The target was a bacterial DNA-deoxyinosine glycosylase.

Target sequence: MTLSTRPSVPESGGRLYGFPPAADANARVLILGSMPSEASLKAGAYYAHPRNRFWPVMGELLGFAPDSPYAERIQALKDHRIALWDTIGSCERTGSLDSAILRPEVNPLGDFLAAHSGIRLVCLNGSMSEKMWRTFALPQIDESQRASIRALRMPSTSPANARWRLEDLARVWGDALLPMLSPGL

Starting minibinder sequence: QPDEDPDEAFFEFMAAFEAEFGPENPSSGLNFDLDNPEDLLIFLQFFMAEMEQLYGDEADDLFGN

Predicted complex (target, then binder):
Amino acid sequence: MTLSTRPSVPESGGRLYGFPPAADANARVLILGSMPSEASLKAGAYYAHPRNRFWPVMGELLGFAPDSPYAERIQALKDHRIALWDTIGSCERTGSLDSAILRPEVNPLGDFLAAHSGIRLVCLNGSMSEKMWRTFALPQIDESQRASIRALRMPSTSPANARWRLEDLARVWGDALLPMLSPGL
Amino acid sequence: QPDEDPDEAFFEFMAAFEAEFGPENPSSGLNFDLDNPEDLLIFLQFFMAEMEQLYGDEADDLFGN
């Protein structure tokens, strides 16, 4: 890819807000994405694109049907001490472009992690999420807590990641998550 | 299709952006550093706009969650 002109920021269309973290105080794992898709924002639900494999993968690992009610799926994550959030907390939408973002603002991940000091693993859903973690989140985190957190880049659950079959995603995500699950849940 | 790997697409665009607008190309005059948070925020805005130009509405499928 060759960029031939100076980058510029498209004009604003309005401001969009992502979701609050879905977390109980006892969270042990944070699954961190980059930003909600338009499908997720329209639905008011994490990972709502009908072809995103996140819920099928979590359902396989935690024993729920991926088409069960959203609140029950979120509660299953919380029951297993899994928190969800995204790195970008808000942005402005460009005029006619559906996916573009303008003036993004980062969530206060340092404050969140300080309030959830039991988190030991951060699963980064894709490479963009990992880059954002390293650049935006790490500087917000106390050095002592940073040393206690393991960050893993996970294969993206995006439907566009077509070379990954559902069972392969579930295996890799399971290898990361299952050792962290508490038998006392 | 193998060329629809969102992780590879992200890294390739980031590398091209740094080659064009980073300190190693002084002719741009911009000196972007994608380890700098402010510069990464600008890059992300540009990246998502460019992905929509290349992939249309499917850009949201590639990089949103």

All structures and effects on binding described here were computed from models of the complex, not measured.

## Mutant 1

The binder replacement F21Y was predicted to improve binding. In helix 1, F21 had made no consistent contact with the target, whereas tyrosine lay against target L3 and hydrogen-bonded to its backbone. The added hydroxyl probably helped secure the target's N-terminal segment, which also gained contacts with binder L30, F32 and F46. This mutant became the incumbent, the design on which further replacements were made.

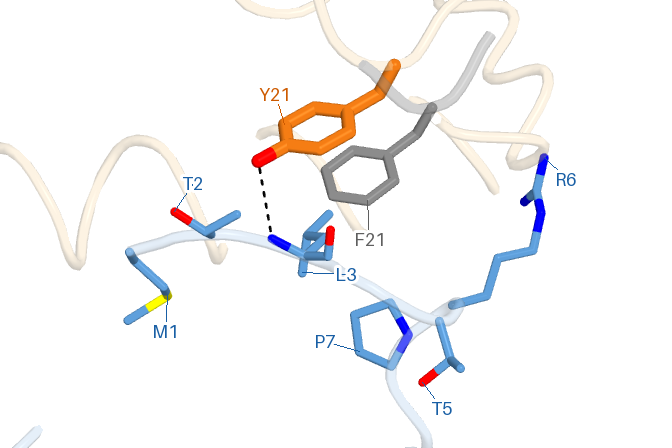
F21Y beside target M1, T2 and L3, with the old side chain gray, the new one orange and target residues blue. Each close-up shows one of several predicted models, with close polar atoms joined by dashes; the text counts only contacts that most of the models share.

## Mutant 2

With L30Y and N65Y, computed binding went down sharply. Binder loop residue L30 had touched target L3 through R6, but tyrosine found no stable contact there. At the binder's C-terminus, Y65 lost the hydrogen bonds from N65 to target M35, S40 and D86. Either ring may have been too bulky for its site.

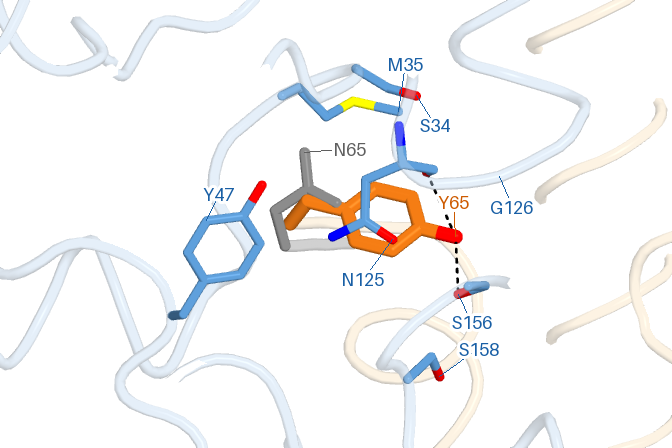
N65Y among target S34, M35 and Y47.

## Mutant 3

I42E was predicted to impair binding severely. In helix 2, I42 had rested against target P7, and the mutant could not be placed reliably on the target. A carboxylate was presumably a poor partner for the nonpolar proline ring.

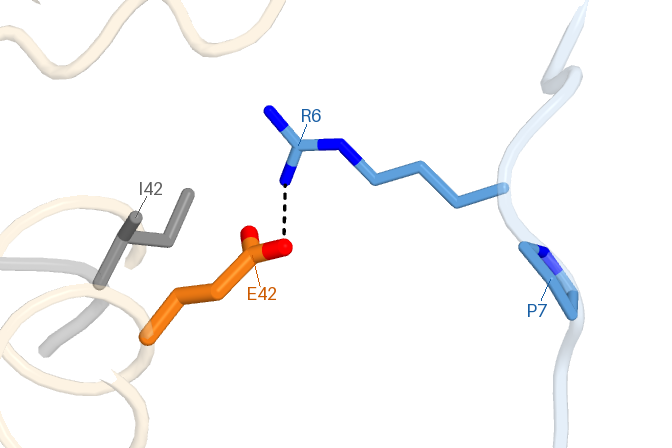
I42E near target R6 and P7.

## Mutant 4

Computed binding went down with L40T in helix 2. Leucine had spanned target K131, T135 and F136, but threonine reached only the last two, and binder D35 lost its salt bridge to K131. The shorter, more polar side chain apparently covered this patch less well.

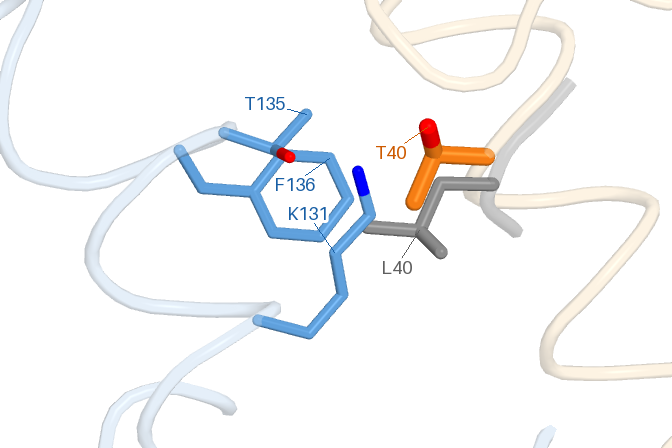
L40T facing target K131, T135 and F136.

## Mutant 5

Together, F32W and P37W sent computed binding down steeply. Binder loop residue F32 had contacted target L3 and R6, while P37 in helix 2 had met target T135 and F136. The large indoles may have crowded these sites, but no dependable model of the complex emerged to show it.

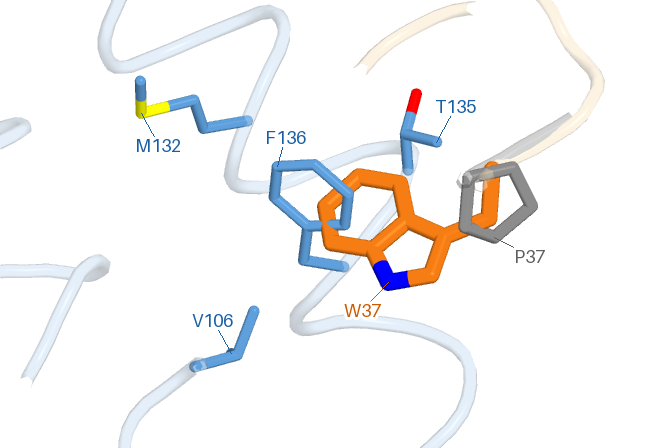
P37W, overlaid on the incumbent's pose, near target M132, T135 and F136.

## Mutant 6

The pair E8Q and L62E was predicted to impair binding greatly. In helix 1, E8 had formed a salt bridge with target R163; in helix 3, L62 had covered target A160. The mutant's placement was uncertain, so removing one charge and adding another at a nonpolar contact both remained possible causes.

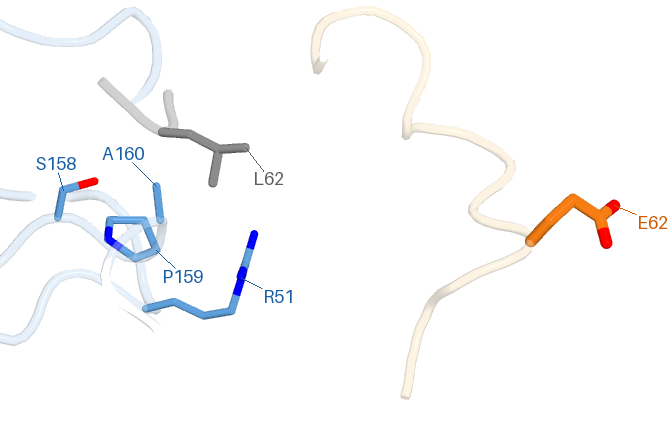
L62E, superimposed on the incumbent's pose, near target R51, P159 and A160.

## Mutant 7

Computed binding went up with F11D and F63Y. F11 in helix 1 had lacked a steady partner, whereas aspartate hydrogen-bonded to target S127 and formed a salt bridge with target R153. In helix 3, Y63 settled against target M128, which F63 had only grazed. Charge pairing and closer packing could each have contributed, and both replacements passed into the new incumbent.

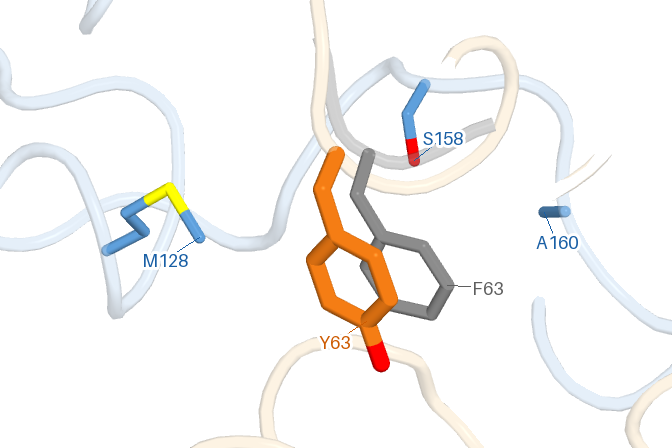
F63Y near target M128, S158 and A160.

## Mutant 8

Combining D3P with E52R was predicted to improve binding. In helix 2, E52 had touched target L97 and sat close to the like-charged D98. Arginine hydrogen-bonded to the D98 backbone and probably relieved the repulsion.

Binder P3 only brushed target A160, but neighboring E4 gained backbone hydrogen bonds with target A162 and R163, perhaps because proline stiffened the loop. The two effects were not separated, and the double mutant became the incumbent.

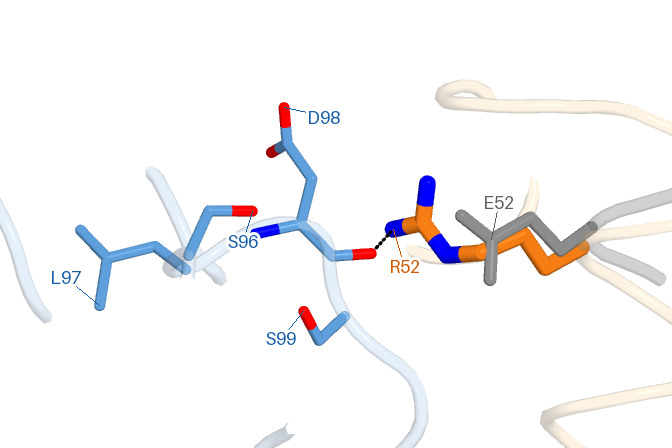
E52R beside target L97, D98 and S99.

## Mutant 9

P3A and L34M, both in binder loops, brought computed binding down. Alanine skimmed target A160 as proline had, and M34 kept the backbone hydrogen bond to target K131 while adding one to T135. These local contacts did not explain the decline, although farther away binder Q45 lost its hold on target R103 and P104.

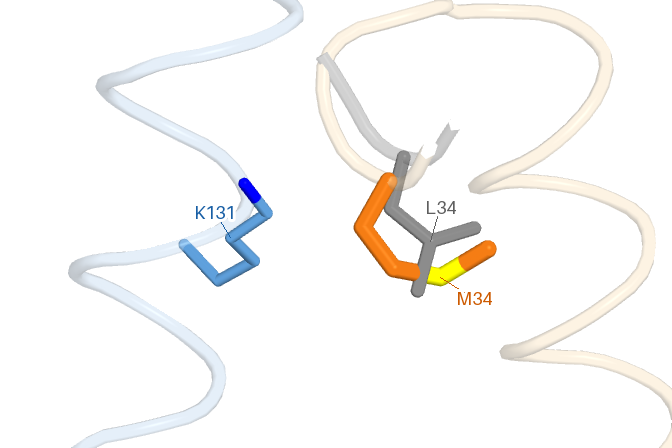
L34M next to target K131.

## Mutant 10

Computed binding went far down with P37L and D61S. Leucine kept proline's contact with target F136 but lost T135. In helix 3, D61 had made a salt bridge with target R51 and hydrogen bonds with H49 and S158, none of which survived. Serine probably lacked the charge and reach for this site, though its share of the loss was unresolved.

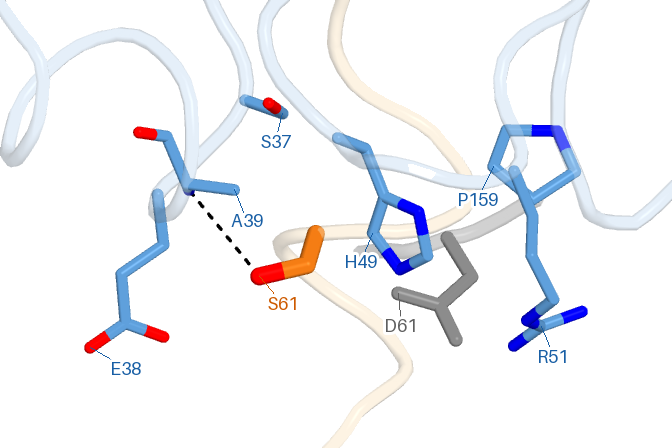
D61S near target E38, H49 and R51.

## Mutant 11

D5N with Y21Q was predicted to impair binding. In the binder's N-terminal loop, neutral asparagine gave up the salt bridge from D5 to target R163. Glutamine still touched target L3 but lacked tyrosine's hydrogen bond to its backbone. Either missing polar interaction could have mattered.

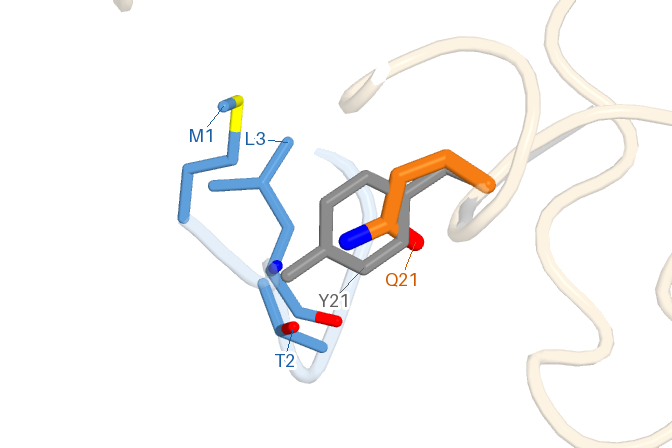
Y21Q alongside target M1, T2 and L3.

## Mutant 12

When F10W and L44R were combined, computed binding went down markedly. Tryptophan in helix 1 retained the contacts of F10 with target S127, M128 and K131. In helix 2, L44 had nestled against target M128, M132 and F136, and arginine exchanged F136 for I101. A charge in this hydrophobic patch was a plausible cause, but L44R was not tested alone.

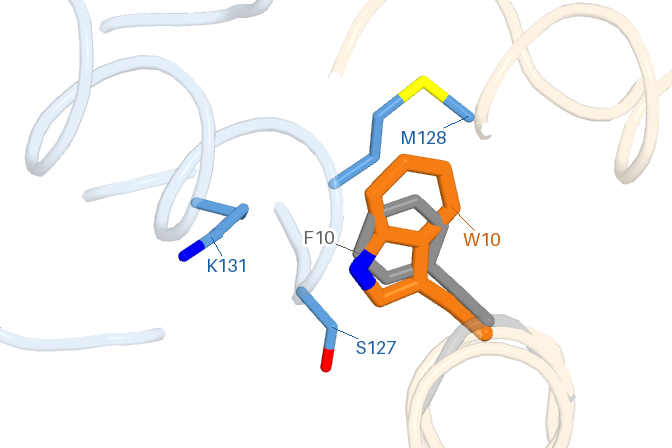
F10W against target S127, M128 and K131.

## Mutant 13

The loop replacements D5S and F32T were predicted to impair binding. Serine forfeited the salt bridge to target R163, although binder E8 formed one instead. Threonine lost the packing of F32 against target R6, presumably because it could not match the ring's broad surface.

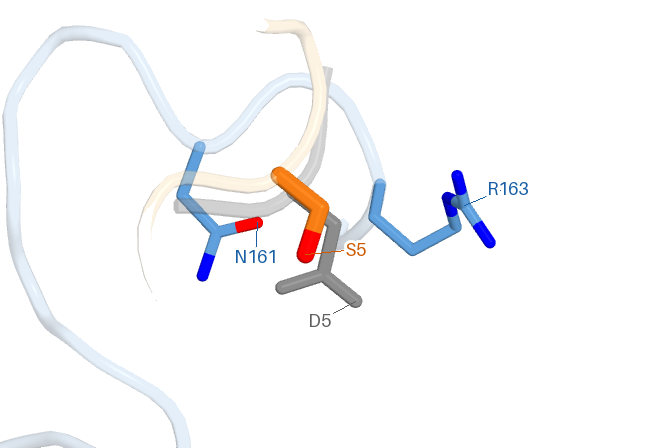
D5S near target N161 and R163.

## Mutant 14

L40F, paired with the reversion Y63F, took computed binding down. F40 added target M132 to leucine's contacts, but binder L44 lost target F136, suggesting crowding. F63 still met target M128 but lacked the backbone hydrogen bond from Y63 to target S34, and binder D61 lost its salt bridge to target R51. Neither replacement could be singled out.

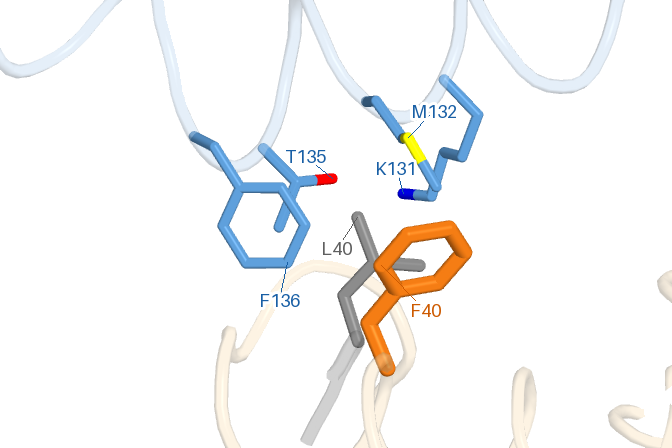
L40F among target K131, M132, T135 and F136.

## Mutant 15

M14Y and L34Y were predicted to impair binding strongly. In helix 1, Y14 touched target K131 as methionine had. The backbone hydrogen bond at binder position 34 moved from target K131 to T135, and binder D35 lost its salt bridge to K131. The added bulk of one or both rings may have displaced this loop.

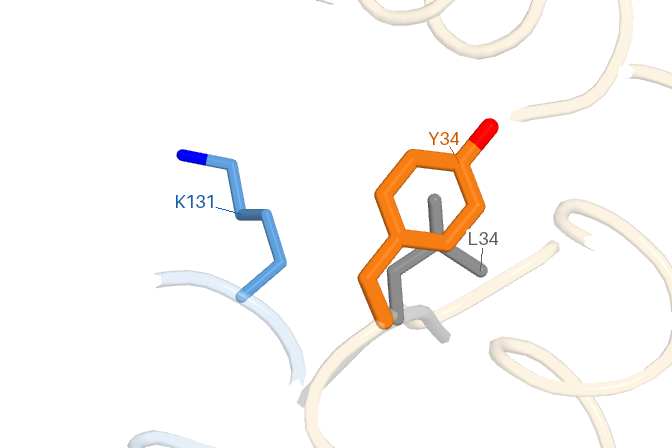
L34Y beside target K131.

## Mutant 16

With D5T and F10N, computed binding went down by a wide margin. Threonine lost the salt bridge to target R163, and the backbone hydrogen bonds of binder E4 also disappeared. N10 hydrogen-bonded to target S127 and still met M128, but no longer reached K131. A small amide was probably a poor substitute for aromatic packing, though both replacements may have contributed.

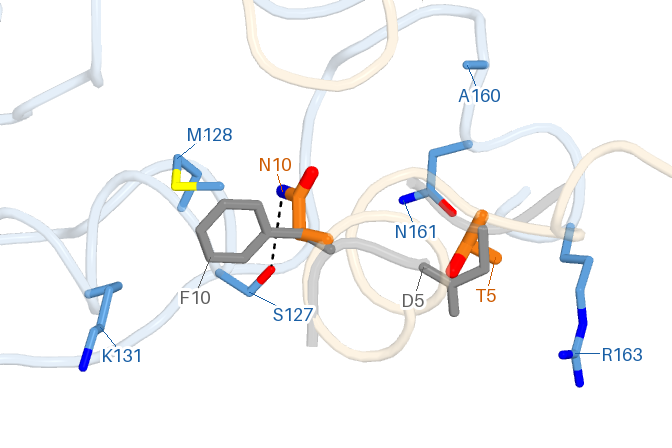
F10N and D5T with target S127, M128, K131, N161 and R163.

## What the predictions favored

The best design overall was mutant 8, which carried D3P, F11D, F21Y, E52R and F63Y. Its complex was modelled with confidence, and its computed binding was far above that of the start.

Final sequence: QPPEDPDEAFDEFMAAFEAEYGPENPSSGLNFDLDNPEDLLIFLQFFMAEMRQLYGDEADDLYGN

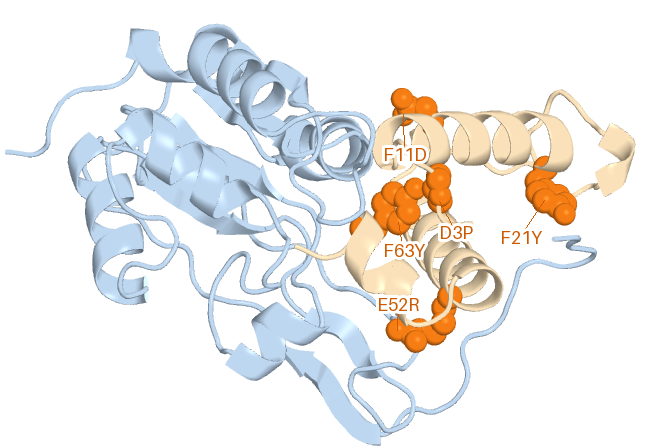
The final complex, with the target pale blue, the binder pale orange and side chains that differ from the start as orange spheres.

The predictions favored a nonpolar center, with binder F10, P37, L40 and L44 covering target M128, K131, M132, T135 and F136. Along the target's N-terminal segment, they favored binder Y21 for its packing and hydrogen bond, supported by hydrophobic L30, F32 and I42.

Around these surfaces, the preferred designs matched the target's charges: binder aspartates 5, 11, 35 and 61 paired with target R163, R153, K131 and R51, respectively, and binder R52 met the backbone of target D98. At the binder's C-terminal end, L62 and Y63 supplied packing and N65 a network of hydrogen bonds.

Only positions 21, 40 and 42 were varied alone, so the evidence elsewhere was less direct. Within that limit, the predictions argued against placing charges on nonpolar contacts at binder positions 42, 44 and 62, neutralizing D5 or D61, shrinking F10, F32 or L40, and adding bulky rings at positions 30, 34, 37 or 65.